Mutating a nanobody against a DUF2116 zinc-ribbon protein

The starting design is a 114-residue nanobody modelled against a DUF2116 family Zn-ribbon domain-containing protein from a Saprospiraceae bacterium. It sits on the target through its CDR2 and CDR3 loops and part of its framework. All structures and binding outcomes here are computed, and it would take experiments to confirm them.

Target sequence: METDKRNCKVCDETIHGRRDKQFCSDHCRATYYNNLNSDITTFMRRINYTIRKNRSILCRLNPNGKARVHRMRLVDSGLNFDYYTNVYKTRNGKTYYFCYDQGYLELEDDFFALVVKENYVG

Starting nanobody: QVQLQESGGGLVQAGGSLRLSCAASGSISDADAMGWYRQAPGKQREFVAISLGSRTAYAGSVKGRFTISRDNAKNTVYLQMNSLEPEDTAVYYCNVEKGTTQYWGQGTQVTVSA

The two are predicted to dock like this:
């Protein structure tokens, strides 16, 4: 098929040539992918910030390295349960969630044990 | 520093009700967690109820029978205990968490006879 008139994704000028050509120039192609890569970097930074904030919350609630807190203390402090660095499952089926060196384990009655990975420096 | 004084304990027949009170010395705000724990002879202290801001939570064994409430103007937390059972027999302790610091009362005895 003769190509339809197509516009560059970046500058909106007419594209000439092959049907699979999406940019009018190497400059516009580079701009598009640079912007996309910047968005990915921003997203990764937002996730890391969230995990760092989680670590700060856990550390503040657990100044002595061992504590028990009700879930409402974690929620009130703004802990985001969706983001962590790693998970450790014991043979007994217990699941520890870690934000770097600060972790938590769900207990009965919506309590959490707060723990520190002292042998894990990172 | 916060001092806590429990009151309202006593002897009651099964099926009865009691209301515990805990008065705190000093200012208590919605940012402070206030709660009740209990310890039966030969057992570890166990969680009963907690209040933080507008949120409340209960141990499964007392849910539906016990109600925690607080009056920040009086620096007081309450535990309304209904449908009491002999298994509720324990010393009941008031607890206040200000930041990472926990304060405990001396406890009040609740005894539920069959």
């Amino acid at each position: 098929m003769e190509t339809d008139k197509r516009n560059c994704k970046v500058c909106d000028e007419t594209i000439h040539g092959r049907r699979d050509k999406q940019f009018c120039s190497d400059h516009c192609r580079a701009t598009y992918y640079n912007n996309l890569n910047s968005d990915i970097t921003t997203f990764m930074r937002r996730i890391n910030y969230t995990i760092r904030k989680n670590r700060s919350i856990l550390c503040r609630l657990n100044p002595n390295g061992k504590a028990r807190v009700h879930r409402m203390r974690l929620v009130d402090s703004g802990l985001n349960f969706d983001y962590y660095t790693n998970v450790y499952k014991t043979r007994n089926g217990k699941t520890y969630y870690f934000c770097y060196d600060q972790g938590y384990l769900e207990l009965e009655d919506d309590f959490f044990a707060l723990v520190v990975k002292e042998n894990y420096v990172g | 520093q916060v001092q806590l004084q429990e009151s309202g304990g006593g002897l009651v027949q099964a099926g009865g009700s009691l209301r515990l009170s805990c008065a705190a010395s000093g200012s208590i705000s919605d940012a402070d967690a206030m709660g009740w724990y209990r310890q039966a002879p030969g057992k570890q202290r166990e969680f009963v109820a907690i209040s933080l801001g507008s949120r409340t939570a209960y141990a499964g064994s007392v849910k539906g029978r016990f109600t925690i409430s607080r009056d920040n103007a009086k620096n007081t937390v309450y535990l309304q205990m209904n449908s009491l059972e002999p298994e509720d027999t324990a010393v009941y302790y008031c607890n206040v968490e200000k930041g990472t610091t926990q304060y405990w009362g001396q406890g009040t005895q609740v005894t539920v006879s069959a």

Numbering is sequential along each chain and follows no antibody scheme. In the binder's CDR2, Ile50 rests against target His70 and Met72, and Leu52 against target Met72, Arg73 and Asp76. Binder Arg55 also meets Met72 and forms a salt bridge with Asp76. In CDR3, Glu97 pairs with target Arg73, the Gly99 backbone hydrogen-bonds to that arginine, and Thr100 lies on target Leu61 and Pro63. Framework Phe47 covers target Asp109 and Phe111.

Every mutation is in the binder. Each variant is built on and compared with the template, the best design so far.

Does predicted binding rise after Leu52→Val and Thr56→Ile in CDR2?

Result: No, it falls sharply, and the template stays. Leu52 spanned target Met72, Arg73 and Asp76, while Thr56 only grazed Met72. The variant cannot be placed reliably. Valine may be too short to fill leucine's space, but neither mutation is tested alone.

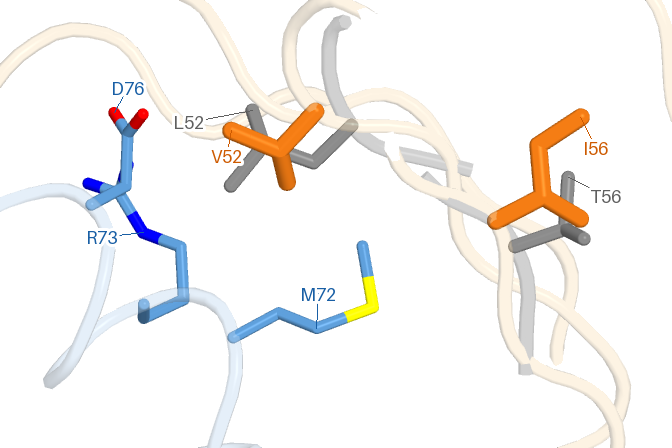
Leu52→Val and Thr56→Ile beside target Met72, Arg73 and Asp76, with old side chains gray, new ones orange and target residues blue. Throughout, dashed lines are the polar contacts of just the one model drawn; the text follows the consensus of the predictions, so the two can differ.

Is Thr100→Val in CDR3 a mutation one would regret ordering?

Result: No, it improves predicted binding and is carried forward. Valine meets target Leu61 and Pro63 just as threonine did. It keeps the branched shape but trades a hydroxyl for a methyl, which probably suits this nonpolar patch.

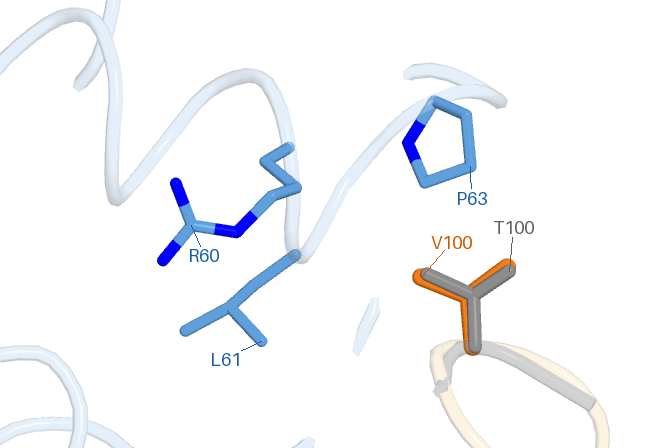
Thr100→Val beside target Arg60, Leu61 and Pro63.

Does Gly53→Arg in CDR2 make a better or a worse binder?

Result: A far worse one in the prediction, so glycine stays. Gly53 had no lasting target contact, yet the variant has no dependable pose. The contacts do not explain this; the loop may need glycine's flexibility or small size.

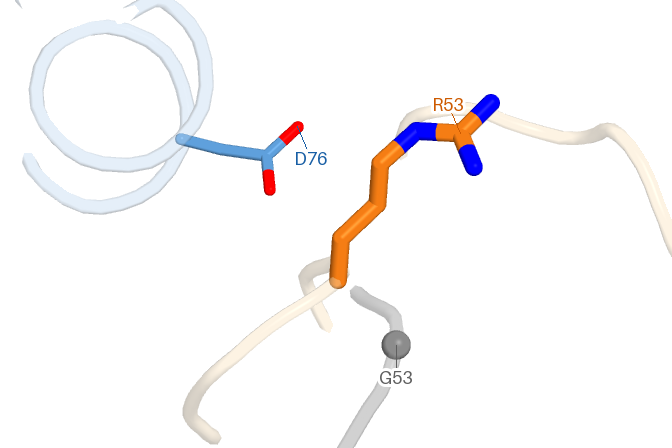
Gly53→Arg with target Asp76.

Would Arg55→Thr in CDR2 with Val100→Ile in CDR3 disrupt binding?

Result: Yes, modelled binding is severely disrupted, and neither is kept. In the template, Arg55 lies against target Met72, now without its salt bridge, and Val100 against target Leu61 and Pro63. The variant finds no convincing position. Threonine may lack reach or isoleucine may crowd the patch.

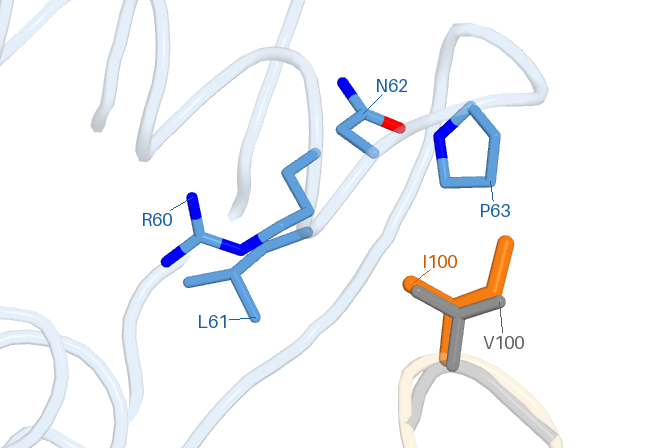
Val100→Ile beside target Arg60, Leu61, Asn62 and Pro63.

What do Ser51→Thr in CDR2 and Val100→Arg in CDR3 do to binding?

Result: They are predicted to impair it greatly and are dropped. No reliable complex emerges. Ser51 only brushed target Met72, so the likelier cause is a long, charged arginine replacing valine on target Leu61 and Pro63, though the pair leaves this open.

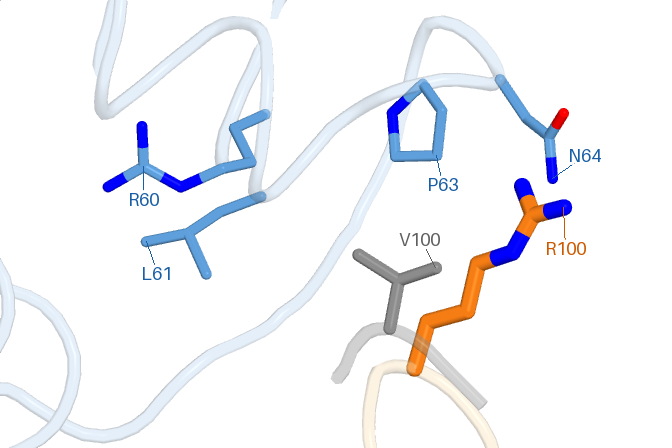
Val100→Arg beside target Arg60, Leu61, Pro63 and Asn64.

Does binding rise after Val100→Phe in CDR3?

Result: No, computed binding falls steeply, and valine stays. Its fit against target Leu61 and Pro63 gives way to an uncertain pose. Hydrophobicity alone is apparently insufficient here, and the ring is probably too large.

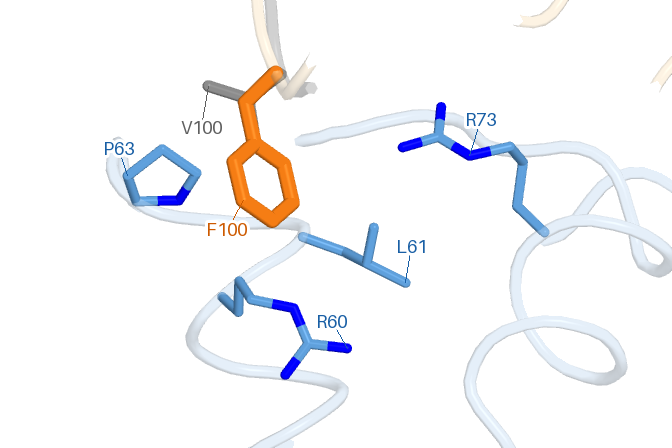
Val100→Phe with target Arg60, Leu61, Pro63 and Arg73.

Would one regret ordering Ala31→Ser with Ala33→Gln in CDR1?

Result: No, predicted binding improves, and both join the template. Ala33 scarcely reached target Arg73, whereas the longer glutamine lies against it. Position 31 makes no steady contact before or after. The added reach at 33 is a plausible cause, although serine may help indirectly.

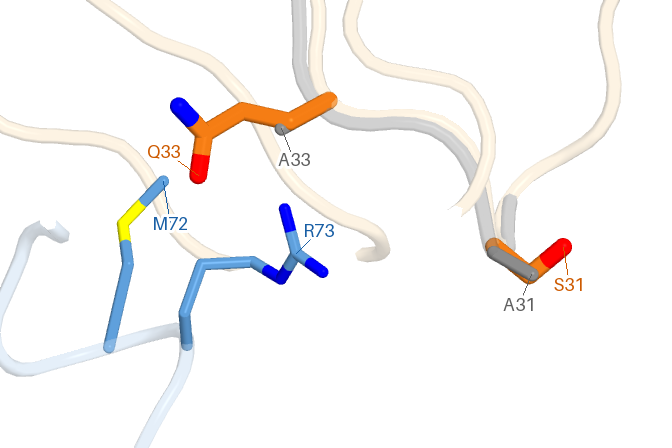
Ala33→Gln and Ala31→Ser with target Met72 and Arg73.

Is the binder better or worse with Leu52→Ile in CDR2 and Gly99→Leu in CDR3?

Result: Worse, as modelled, so the template stands. Ile52 keeps target Met72 and Arg73 but loses Asp76. Leu99 retains the backbone bond to target Arg73 and adds contact with Arg60. Elsewhere, binder Arg55 regains its salt bridge to Asp76, and the backbone of binder Gly60 bonds to target Asp109. A poorer fit at 52 may outweigh these gains; added contacts do not guarantee a better design.

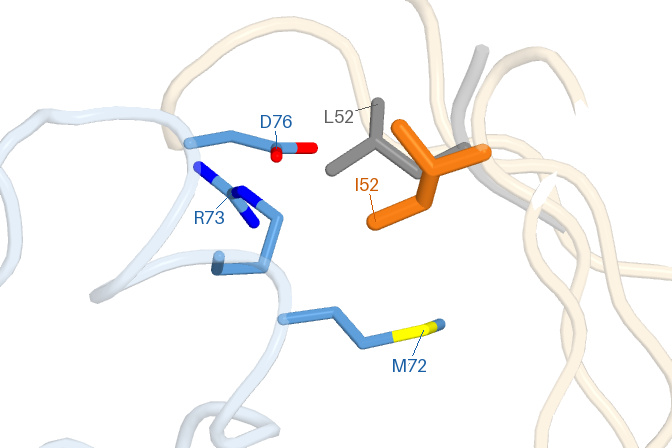
Leu52→Ile beside target Met72, Arg73 and Asp76.

Would Ile50→Arg and Arg55→Lys in CDR2 disrupt binding?

Result: Yes, predicted binding suffers badly, and both are discarded. Ile50 rested on target His70 and Met72, and Arg55 on Met72; the variant has no trustworthy placement. Burying a charge at 50 looks costlier than exchanging basic residues at 55, but either could contribute.

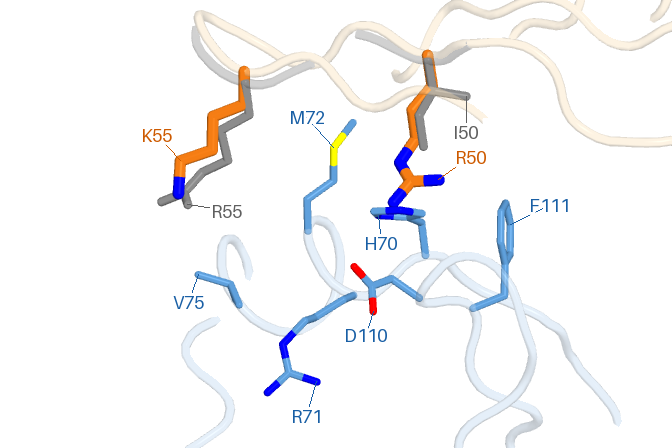
Arg55→Lys and Ile50→Arg with target residues including His70, Met72, Val75 and Phe111.

What does Gly99→Ala in CDR3 do to binding?

Result: It leaves predicted binding about the same, and the template keeps glycine. The backbone hydrogen bond to target Arg73 gives way to a glancing contact, suggesting that this bond is dispensable and that a methyl group adds little.

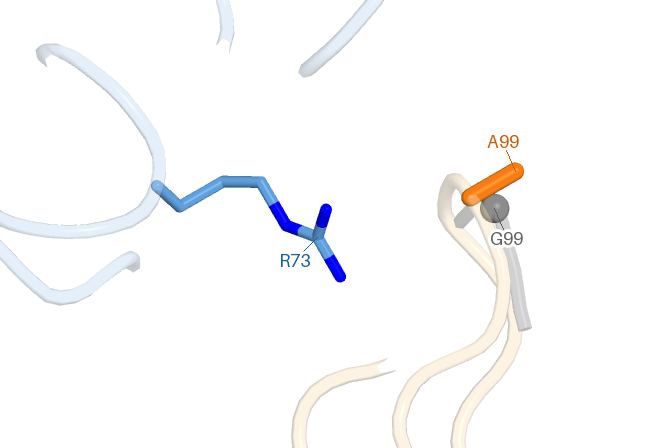
Gly99→Ala beside target Arg73.

Does binding rise after Ser51→Ile and Arg55→Phe in CDR2?

Result: No, it is expected to fall greatly, and neither is retained. Ser51 skimmed target Met72 and Arg55 leaned on it, but the variant cannot be positioned with confidence. Although methionine generally suits nonpolar partners, these shapes may distort the loop.

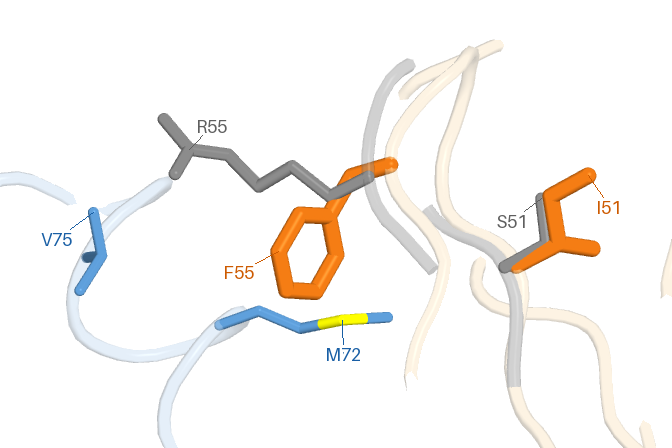
Arg55→Phe and Ser51→Ile with target Met72 and Val75.

Would one regret ordering Gln33→Ala in CDR1 with Gln102→Ser in CDR3?

Result: Probably, since predicted binding gets worse; the template is unchanged. Ala33 loses glutamine's contact with target Arg73, while position 102 has no steady contact either way. The salt bridge from binder Arg55 to target Asp76 returns without making up the loss. This supports, without proving, the value of reach at 33.

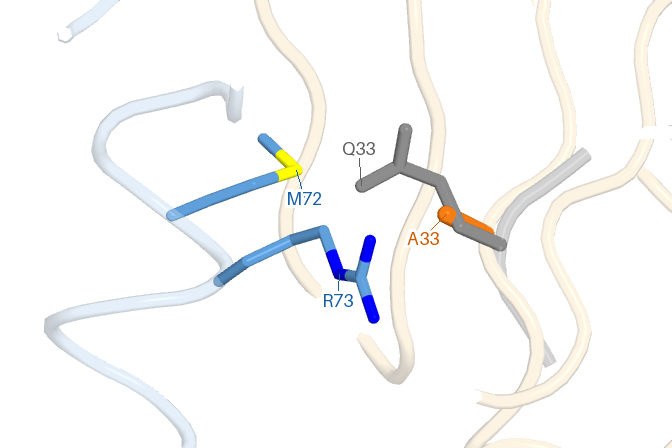
Gln33→Ala with target Met72 and Arg73.

Do Gln33→Phe in CDR1 and Ile50→Asn in CDR2 make a better or a worse binder?

Result: A much worse one by computation, so both are set aside. Gln33 met target Arg73, and Ile50 met target His70 and Met72; no credible pose replaces that arrangement. The ring may crowd Arg73, or polar asparagine may be a poor partner for Met72.

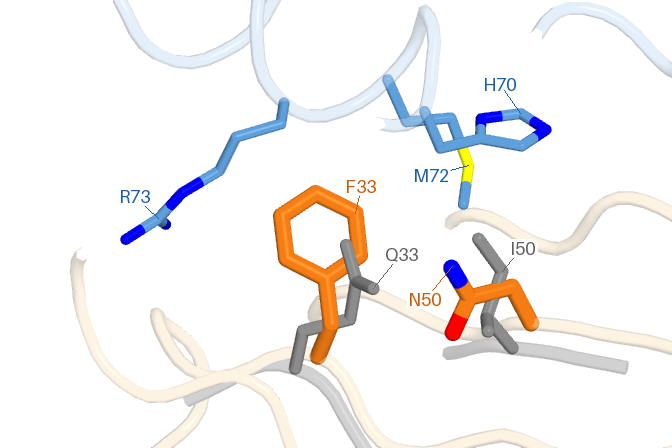
Gln33→Phe and Ile50→Asn with target His70, Met72 and Arg73.

Would Thr56→Tyr in CDR2 with Val100→Asp in CDR3 disrupt binding?

Result: Yes, the predicted loss is large, and the template stays. The variant's placement is uncertain. Aspartate brings a charge to where valine met nonpolar target Leu61 and Pro63, a likely penalty. Tyrosine also adds bulk where Thr56 grazed target Met72, so the blame may be shared.

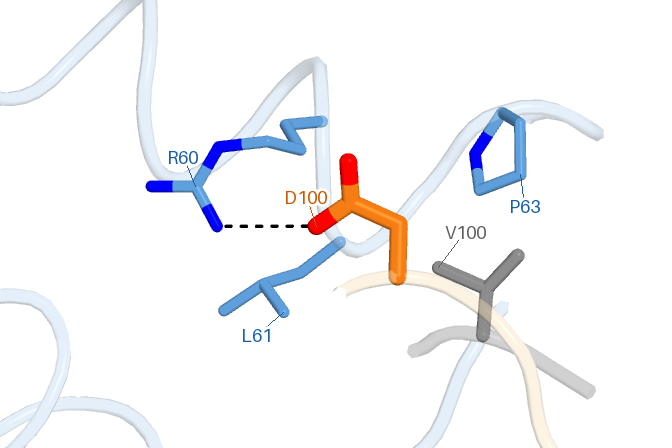
Val100→Asp beside target Arg60, Leu61 and Pro63.

What do Ala57→Gln in CDR2 and Gly99→Phe in CDR3 do to binding?

Result: They strongly impair modelled binding and are not kept. Ala57 sat against target His70, and the Gly99 backbone bonded to target Arg73. Either larger side chain might clash, but with no reliable pose the contacts cannot say which.

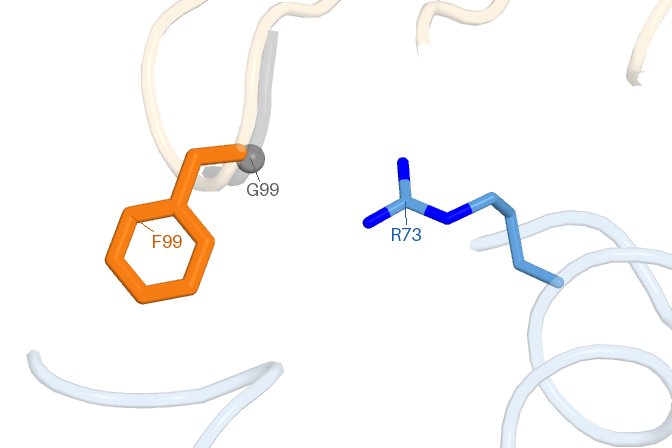
Gly99→Phe with target Arg73.

Does binding rise after Ile50→Tyr in CDR2?

Result: No, predicted binding drops sharply, and isoleucine stays. This mutation alone leaves the nanobody without a convincing pose. The space isoleucine fills against target His70 and Met72 probably cannot take a large ring with a polar tip.

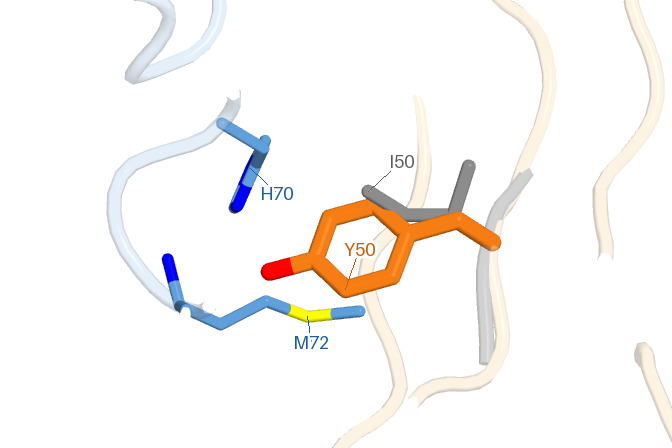
Ile50→Tyr beside target His70 and Met72.

Would one regret ordering Ile50→Tyr together with Leu52→Asp in CDR2?

Result: Very likely, as computed binding is far worse, and neither is adopted. Again no dependable pose appears. Aspartate could be repelled by target Asp76, which Leu52 touched along with Met72 and Arg73. However, Tyr50 causes a large loss by itself, so little is learned about position 52.

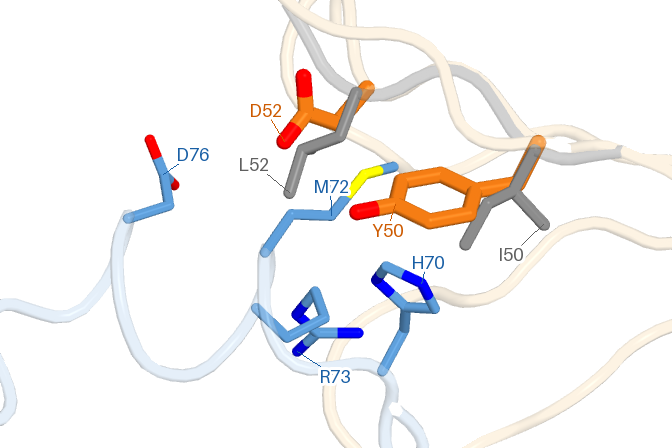
Leu52→Asp and Ile50→Tyr with target His70, Met72, Arg73 and Asp76.

Is the binder better or worse with Leu52→Val in CDR2 and Gly99→Asp in CDR3?

Result: It is predicted to be far worse, and the template stands. Leu52 covered target Met72, Arg73 and Asp76, and Gly99 bonded to Arg73; the variant has no clear placement. Both pairs containing Val52 fare badly, which casts suspicion on the shorter side chain without clearing Asp99.

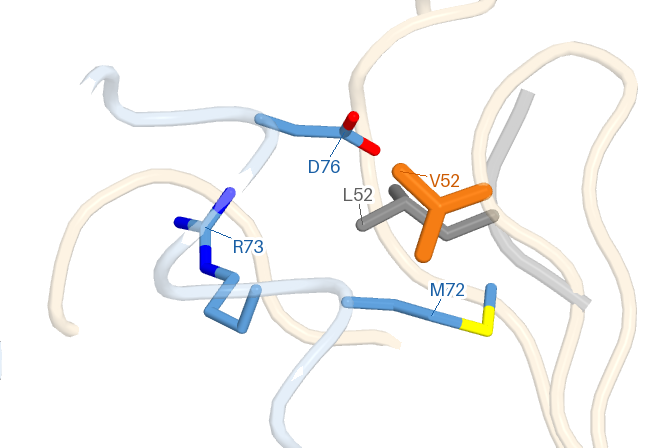
Leu52→Val beside target Met72, Arg73 and Asp76.

Would Gln33→Ile in CDR1 with Gly99→Glu in CDR3 disrupt binding?

Result: No, they enhance predicted binding, and this variant becomes the template. Ile33 keeps the contact with target Arg73 and adds Met72, a natural nonpolar partner. Glu99 gives up the backbone bond to Arg73 but lies along target Arg60 and Leu61, forming a salt bridge with Arg60. Binder Leu52 loses its contact with Arg73. Both new side chains plausibly help, and their shares cannot be separated.

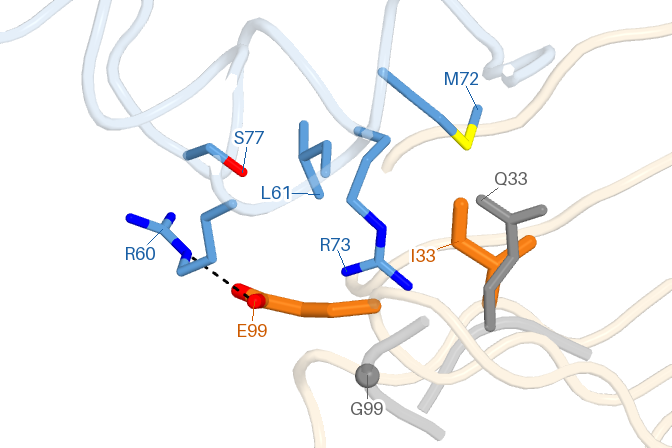
Gly99→Glu and Gln33→Ile with target Arg60, Leu61, Met72, Arg73 and Ser77.

That variant is the best design overall, carrying Ala31→Ser, Ala33→Ile, Gly99→Glu and Thr100→Val relative to the start. It is predicted to bind far better than the starting design, with moderate confidence in the modelled interface.

Final nanobody: QVQLQESGGGLVQAGGSLRLSCAASGSISDSDIMGWYRQAPGKQREFVAISLGSRTAYAGSVKGRFTISRDNAKNTVYLQMNSLEPEDTAVYYCNVEKEVTQYWGQGTQVTVSA

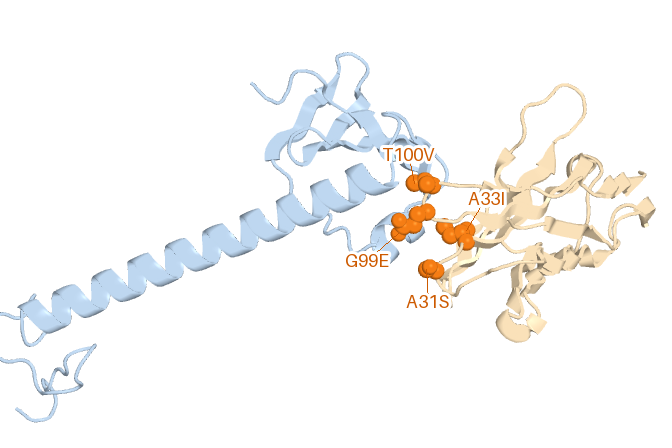
The whole final complex, with the target pale blue, the binder pale orange and side chains that differ from the start as orange spheres.

The predictions favor a binder that surrounds target Met72 with medium-sized aliphatic side chains: Ile33, Ile50 and Leu52. Binder Ala57 joins Ile50 on target His70, and binder Phe47, never varied, covers target Asp109 and Phe111. On target Leu61 and Pro63, they favor a compact nonpolar residue, Val100. Complementary charges accompany this packing, with binder Arg55 facing target Asp76, binder Glu97 facing target Arg73 and binder Glu99 facing target Arg60. Backbone hydrogen bonds also link binder Ser31 and Glu97 to Arg73.

The predictions most clearly disfavor tyrosine at binder position 50, phenylalanine at 100 and arginine in place of Gly53, each tested alone. With less certainty, paired mutations argue against polar residues at 50, charges at 100, and replacing Leu52 or Arg55. Every variant that alters CDR2 loses predicted binding, so the favored course is to preserve that loop and adjust CDR1 and CDR3.